# Pairing with a strand on PurS: notes on a binder's interface

The surface covered here is a strand of the target, the helix packed beside it, and the loop that follows the strand. The target is PurS, a small subunit of the purine-synthesis enzyme phosphoribosylformylglycinamidine synthase, from the TACK group of archaea. The binder is a 90-residue miniprotein. Every structure and every change in binding below was computed, not measured.

Target sequence: MMFLVKAEVGLKRGHFDPEGDVVAKSLRDLGFSVGSVRVSKAYTIEVDARDAAEAKALAEEMCRKLLANPTKDDFMVEVLLIEGRTD

Starting binder sequence: MEFDFDVFKKVEIEYSPKGKDGEFIFTDKKGREYEYVFAVSSDDFTPEEFKRLAAEEAVRAFRAILELEGPGVDEAAVEEFLEKVARALQ

The predicted pose of the binder on its target:
């Protein structure tokens, strides 16, 4: 069964975000009153799994093995499943 | 935890600050179930902060389901859902 997984990867709290800093400065130069900006990457992944719990676990593993650096990044994964299908 | 909403027959919300995850099950009036699960890697959430995260995720799931069921998202329904979830999670 195919699931749609969304994974968001960003720097851990307290880690310096150079891209976020540049964006914040640019926004201020444009006249916006902003504090800090933090940047993350979002991945939308089609995953073959037996259920939503397995899809979540696979997505977490993808983050640990490739999408995120556990030393400097945190991630969040989400899975939405429609059930109640009748055959 | 269960809620009664006009759009859904039943909404079930479970979350675990210790497990850093949550599961939401929405049952529509036709008996169709929508399951949403999420997990985070961060250890930085207090239980209160995680509860707020879970409420935000529940709202995101609600929006996603409304988009699946119709041509647009009724923002008034979303606001009502958020209010009910926030109150229930207090």
């Amino acid at each position: 069964m195919m699931f749609l997984v969304k994974a968001e990867v960003g720097l851990k709290r307290g880690h310096f975000d150079p891209e976020g800093d540049v964006v914040a400065k640019s926004l201020r130069d444009l006249g916006f009153s902003v504090g800090s900006v933090r940047v993350s990457k979002a991945y939308t992944i089609e995953v073959d799994a037996r259920d939503a719990a397995e899809a979540k676990a696979l997505a977490e593993e993808m983050c640990r093995k490739l999408l995120a650096n556990p030393t400097k990044d945190d991630f969040m994964v989400e899975v939405l499943l429609i059930e109640g299908r009748t055959d | 935890m269960e809620f009664d909403f006009d759009v859904f027959k039943k909404v079930e919300i479970e979350y675990s600050p210790k497990g850093k995850d949550g599961e939401f099950i929405f049952t529509d009036k036709k008996g169709r179930e929508y399951e949403y699960v999420f997990a985070v890697s961060s250890d930085d959430f207090t239980p209160e902060e995680f509860k707020r995260l879970a409420a935000e995720e529940a709202v995101r799931a609600f929006r996603a389901i409304l988009e699946l069921e119709g041509p647009g998202v009724d923002e008034a329904a979303v606001e009502e859902f958020l209010e009910k979830v926030a109150r229930a999670l207090q």

In the starting model, binder strand 4 (R32 to V40) ran alongside the target strand holding F75, V77, V79 and L81, joined to it by backbone hydrogen bonds. Binder side chains reached three neighbouring areas: the target's helix at A52 and K56, its acidic E78, and its loop at I82 and E83. Binder helix 1 added contacts from E57, R60 and L68.

All mutations are in the binder. Each round was compared with the template, the best design so far.

## Round 1: S41M/I65M

S41 sits in the loop after strand 4. Its side chain hydrogen-bonded to the target's D74 and to the backbone of F75, and its own backbone paired with F75 as well. I65, on helix 1, only grazed L80. Both became methionine.

With the template as the baseline, S41M/I65M was predicted to lower affinity for the target by a wide margin, so the template stayed. The model gave no reliable placement for the variant, so new contacts cannot be read. Methionine cannot replace serine's side-chain hydrogen bonds, which may be part of the reason.

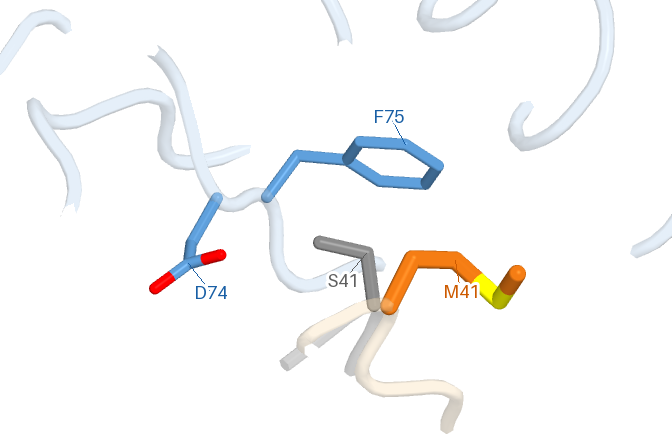
Close-up of S41M near the target's D74 and F75, with the old side chain in gray, the new one in orange and target residues in blue. These views use one predicted model apiece and draw its polar contacts as dashes; some don't hold up in repeat predictions, and the text doesn't count them.

## Round 2: E33R/I65L

E33, on strand 4, shared a backbone hydrogen bond with the target's E83, but its negative side chain lay near that residue's negative charge. I65 again had only slight contact with L80.

What happened to predicted binding with E33R/I65L was that it went down, plainly though not drastically. The template was kept. R33 did form a salt bridge with E83, and L65 packed against I82. Elsewhere, V37 lost its packing on A52 and V79, and E57 lost M76. Those losses may have outweighed the new charge pair.

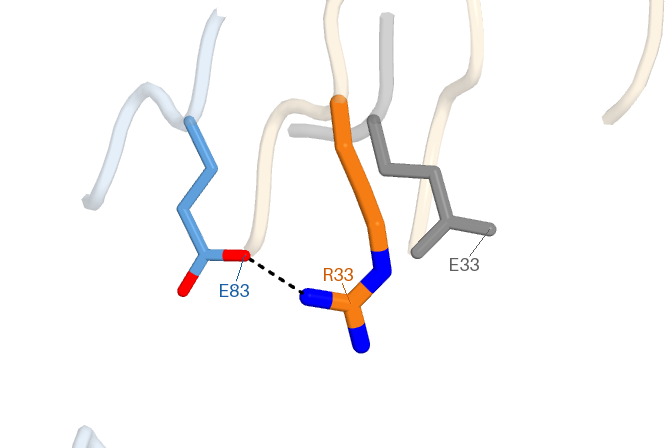
Close-up of E33R beside the target's E83.

## Round 3: E33N/V40L

This round put neutral, polar asparagine at 33, next to the target's E83. It also enlarged V40, which packed on the target's M76 at the end of strand 4.

If E33N/V40L were made, binding of this binder to the target would probably be badly compromised, according to the prediction. The template did not change. The variant had no dependable pose, so the contacts do not explain the result or separate the two mutations.

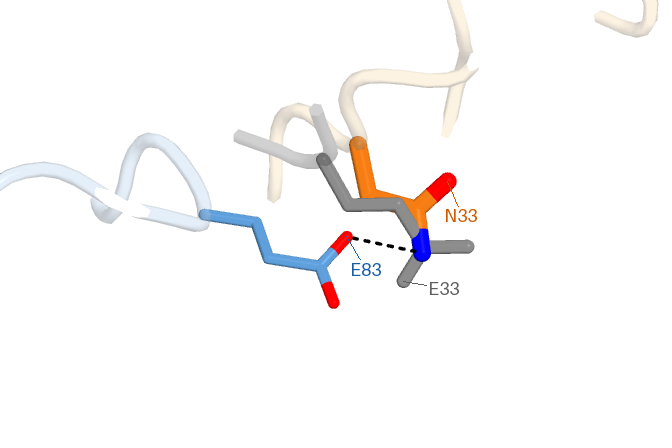
Close-up of E33N beside the target's E83.

## Round 4: E35S/F38Q

E35 paired through its backbone with the target's L81. F38, further along strand 4, packed on M76 and E78. The mutations shortened the first side chain and made the second polar.

The E35S/F38Q variant: drop; predicted to bind the target much worse. The template stayed in place. Again no trustworthy pose emerged. One plausible factor is that glutamine is a poor substitute for phenylalanine's hydrophobic ring against M76.

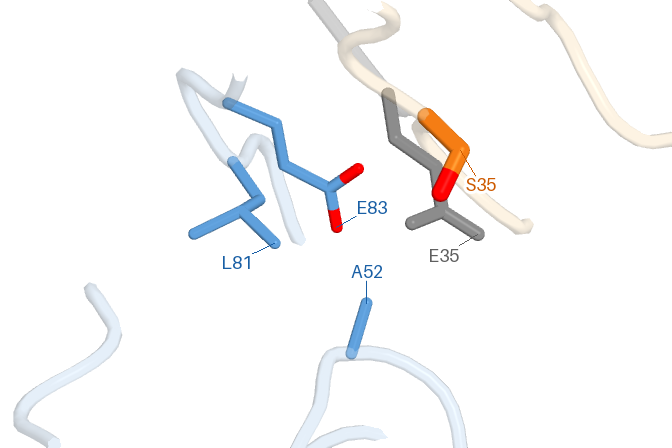
Close-up of E35S, laid onto the earlier design's pose, with the target's A52, L81 and E83.

## Round 5: E33I/V40T/S42R

Three mutations came together. E33 still faced E83, V40 packed on M76, and S42, in the loop, packed on the target's D74.

Variant E33I/V40T/S42R on the binder; predicted affinity increased relative to the template, and this design became the new template. I33 now packed on the target's R85 and paired with its backbone. T40 kept M76 and added a side-chain hydrogen bond to the backbone of F75. R42 still packed on D74, though close to the like-charged R13, while D44 formed a salt bridge with R13. Removing the negative charge facing E83 may have helped, but the three mutations cannot be ranked.

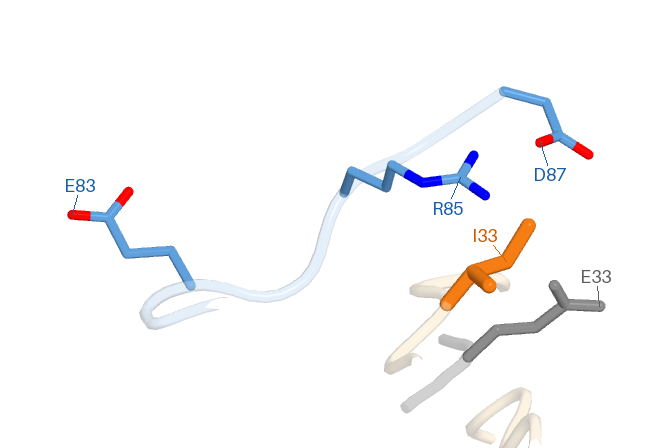
Close-up of E33I with the target's E83, R85 and D87.

## Round 6: E35Y/L53W

In the new template, E35 packed on the target's A52 and formed a salt bridge with R85, besides its backbone pairing with L81. L53, on helix 1, packed on M76. Both became large aromatics.

With the template as the baseline, E35Y/L53W was predicted to lower affinity for the target sharply, and it was not carried forward. W53 still packed on M76. Y35 kept the backbone pairing and packed on L81 and E83, but lost A52 and the salt bridge. Tyrosine has no negative charge to offer R85, a likely part of the cost.

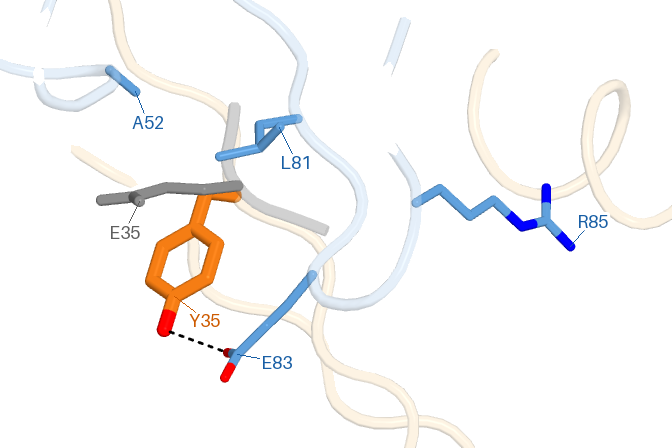
Close-up of E35Y with the target's A52, L81, E83 and R85.

## Round 7: Y36H/R42Y

Y36, in mid-strand, packed on the target's E78 and L80 and hydrogen-bonded to E78. R42 packed on D74, near R13.

What happened to predicted binding with Y36H/R42Y was that it went down, and by a lot. The template held. H36 kept the packing but lost the hydrogen bond, while Y42 still packed on D74. The binder's F45 and E49 even gained contacts with R13. Histidine's smaller ring may fill this spot less well, but the contacts alone do not account for so large a fall.

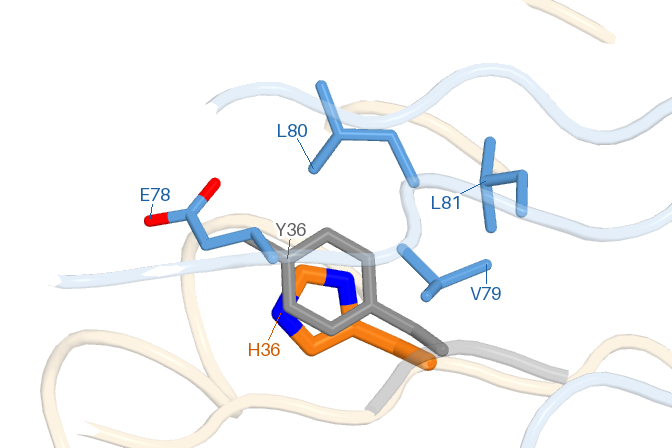
Close-up of Y36H with the target's E78, V79, L80 and L81.

## Round 8: I33A/F38I/R42E

I33 packed on the target's R85, F38 on E78, and R42 on D74. The mutations trimmed the first, replaced the second's ring with a branched chain, and reversed the third's charge.

If I33A/F38I/R42E were made, binding would probably be severely compromised, by prediction, and the template was retained. No reliable pose was available. The swaps removed hydrophobic bulk at 33 and put a negative charge near D74; either could have hurt.

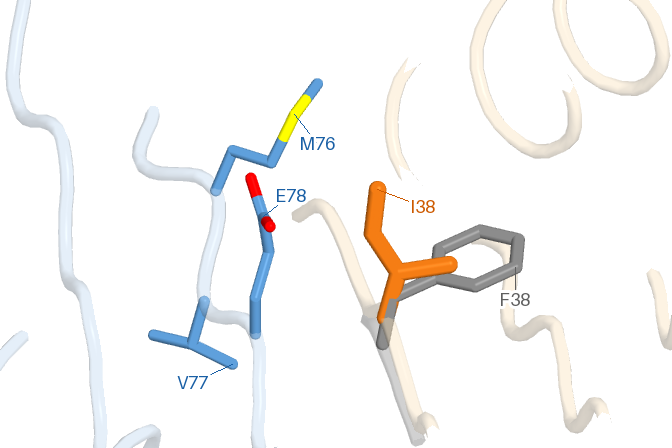
Close-up of F38I with the target's M76, V77 and E78.

## Round 9: R42V/D44E/L68I

R42 and D44 share the loop that meets the target's D74 and R13, and D44 held a salt bridge with R13. L68, on helix 1, lightly touched L80, L81 and I82.

The R42V/D44E/L68I variant: drop; predicted to bind the target much worse. The template was unchanged. All three mutations look mild, D44E even keeping its charge, and without a dependable pose the result stays unexplained.

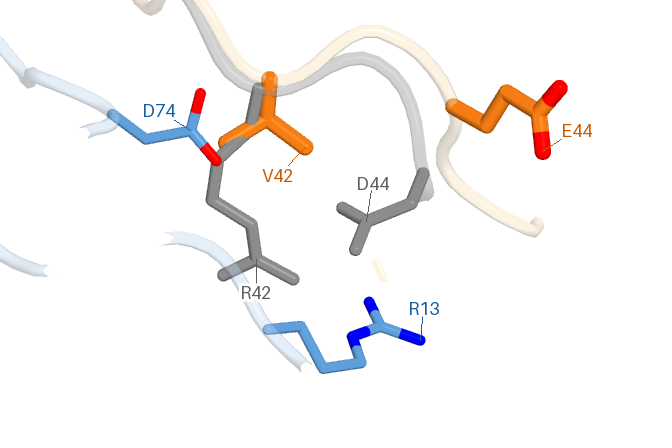
Close-up of R42V and D44E with the target's R13 and D74.

## Round 10: T40Y/L53D

T40 hydrogen-bonded through its side chain to the backbone of the target's F75 and packed on M76. L53 packed on M76 from helix 1.

Variant T40Y/L53D on the binder; predicted affinity decreased greatly relative to the template, which stayed. Y40 kept M76 but lost the hydrogen bond, and D53 held no steady contact with the target. A charged aspartate is a poor match for hydrophobic M76, a probable contributor.

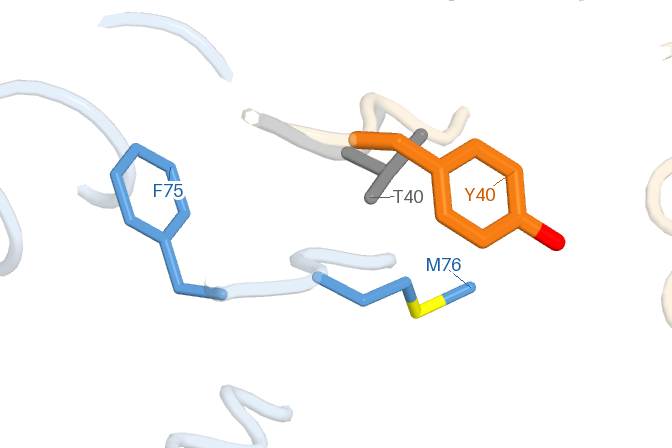
Close-up of T40Y with the target's F75 and M76.

## Round 11: Y36K/F38L

Y36 was again in contact with the target's E78 and L80, and F38 with E78. Here they became lysine and leucine.

With the template as the baseline, Y36K/F38L was predicted to lower affinity for the target by a large amount, so it was set aside. K36 formed a salt bridge with E78, and L38 still packed there. Yet R60 lost its own salt bridge with E78, and L53 lost M76. The new charge pair perhaps just replaced an existing one.

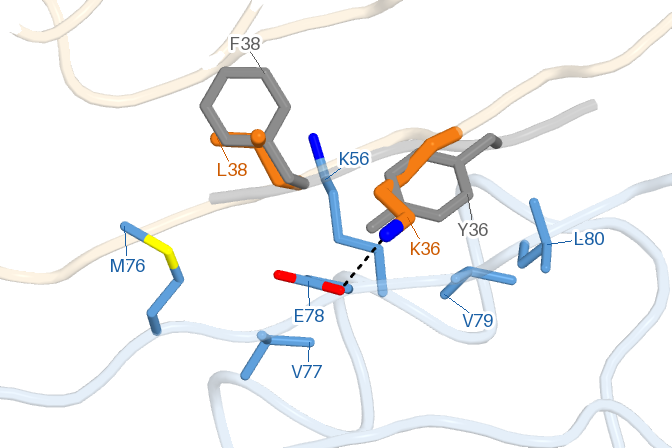
Close-up of Y36K and F38L with the target's K56, M76, E78 and nearby strand residues.

## Round 12: Y36R/V37A

Arginine now replaced Y36. V37, its neighbour, packed on the target's A52, K56 and V79 and paired with V79 through its backbone; alanine trimmed it.

What happened to predicted binding with Y36R/V37A was that it went down, a plain loss rather than a steep one. The template remained. R36 touched only L80, no longer E78. A37 kept K56 and the backbone pairing, and the binder's E23 gained a salt bridge with K56. The lost contact with E78 is one likely cost.

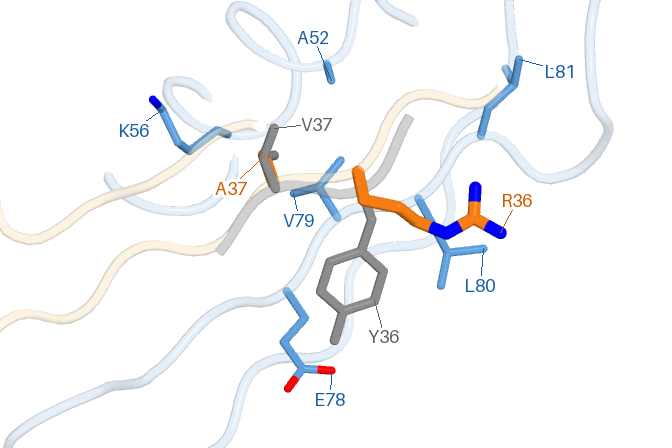
Close-up of Y36R and V37A with the target's A52, K56, E78, V79, L80 and L81.

## Round 13: I33E/V37A/S41K

This set returned glutamate to 33, where I33 packed on R85, repeated V37A, and put lysine at S41, the residue hydrogen-bonded to D74 and F75.

If I33E/V37A/S41K were made, binding would probably be heavily compromised, the prediction suggested. The template stood. The pose was too uncertain to interpret. Lysine is far bulkier than serine in a closely bonded spot, but no single mutation can be blamed.

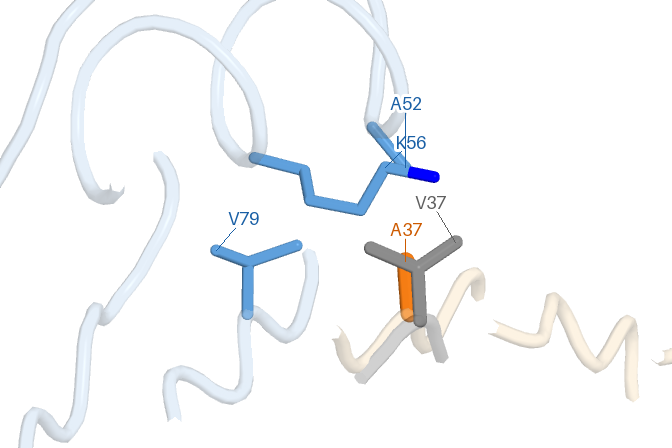
Close-up of V37A with the target's A52, K56 and V79.

## Round 14: D44P/L68I

D44 held the target's R13 with a salt bridge and a backbone hydrogen bond. L68 lightly touched L80, L81 and I82.

The D44P/L68I variant: drop; predicted to bind the target far worse. The template was kept. Neither new residue held steady contact with the target. Proline carries no charge, so it could not keep the salt bridge with R13.

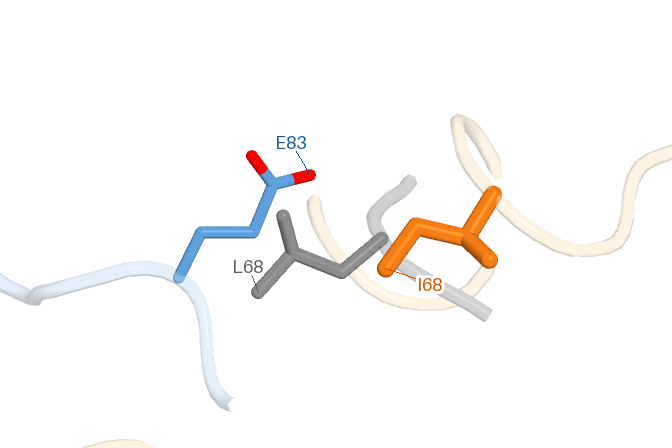
Close-up of L68I near the target's E83, with the old binder laid onto the new pose.

## Round 15: R32S/R42E

R32, at the start of strand 4, made slight contact with the target's G84, R85 and T86. R42 packed on D74, near R13.

Variant R32S/R42E on the binder; predicted affinity decreased strongly relative to the template, which did not change. S32 lost steady contact. E42 still packed on D74, now with like charges close together, and D44 lost its salt bridge with R13. That crowding of negative charge probably contributed.

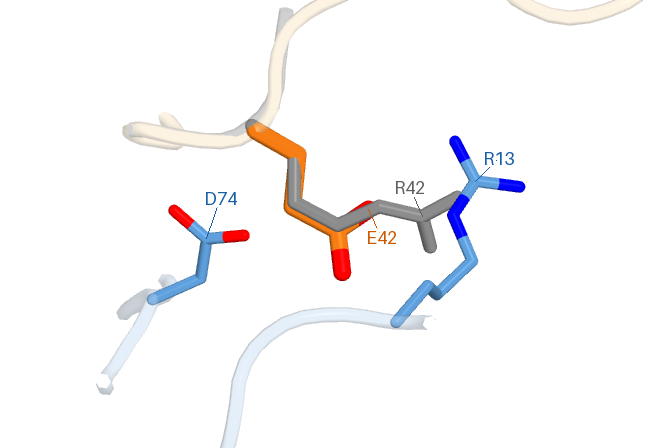
Close-up of R42E with the target's R13 and D74.

## Round 16: D21S/V37A

D21, on strand 3, formed a salt bridge with the target's K56. V37 packed on A52, K56 and V79. Both were changed to smaller residues.

With the template as the baseline, D21S/V37A was predicted to raise affinity for the target, and it became the new template. S21 packed on K56, and E23 took over the salt bridge. A37 kept A52, K56 and its backbone pairing, while E35 gained a side-chain hydrogen bond to the backbone of A52. K56 thus kept a negative partner, which may be why losing D21 was affordable.

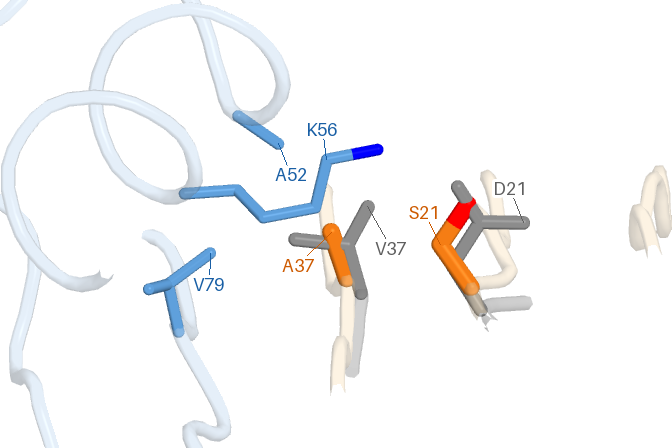
Close-up of D21S and V37A with the target's A52, K56 and V79.

## Round 17: Y34W/R60K

Y34, early in strand 4, packed on the target's G84. R60, on helix 1, formed a salt bridge with E78.

What happened to predicted binding with Y34W/R60K was that it went up, and the variant was carried forward. W34 packed on both E83 and G84, and K60 kept the salt bridge. L68 gained I82, though R32 lost a hydrogen bond to the backbone of G84. Tryptophan's larger aromatic surface is a reasonable explanation, though not an isolated one.

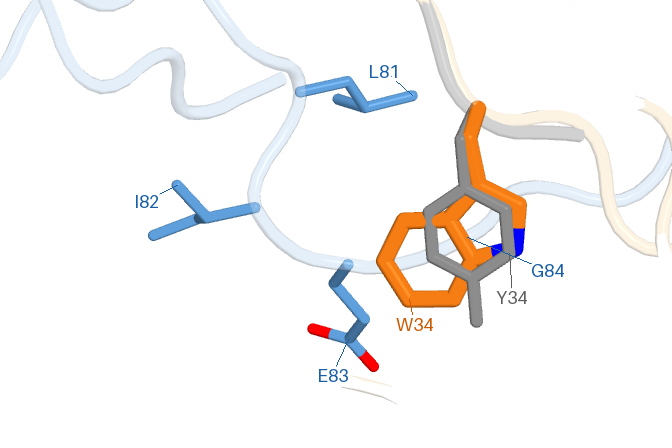
Close-up of Y34W with the target's L81, I82, E83 and G84.

## The overall best design

The Round 17 variant was the best overall, with predicted binding far better than the start.

Final binder sequence: MEFDFDVFKKVEIEYSPKGKSGEFIFTDKKGRIWEYAFATSRDDFTPEEFKRLAAEEAVKAFRAILELEGPGVDEAAVEEFLEKVARALQ

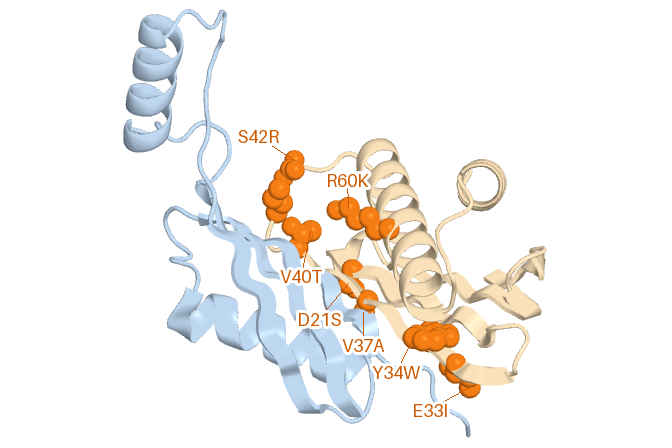
The whole final complex, with the target in pale blue, the binder in pale orange and the side chains that differ from the start as orange spheres.

## What this target wants from a binder

The predictions favor a binder strand paired with the target's strand from F75 to L81 and on to R85, with side chains suited to each neighbour. Most mutations were tested together, so these lessons are tentative.

At 33, they favor a hydrophobic isoleucine against R85; arginine, asparagine, alanine and glutamate all appeared in weaker variants. At 34, a broad aromatic suits E83 and G84. E35 is worth keeping for its salt bridge with R85. At 36, tyrosine outlasted histidine, lysine and arginine; its packing on E78 and L80 persisted to the end, so a positive charge facing E78 is no sufficient replacement. Phenylalanine at 38 was likewise never bettered. At 37, alanine is acceptable beside A52 and K56, at least with S21 present.

Where the strand ends, the predictions favor small, hydrogen-bonding residues: T40 and S41, not bulkier ones. In the loop, R42 beside D74 and D44 beside R13 form a balanced pair, and a negative charge at 42 looks unwise.

On the helix, hydrophobic L53 suits M76, L68 suits L80 and I82, and a basic residue at 60 answers E78. On strand 3, one acid, E23, appears enough for K56. Above all, avoid judging a mutation by one new salt bridge: E33R and Y36K each gained one, and both variants were still predicted to bind worse.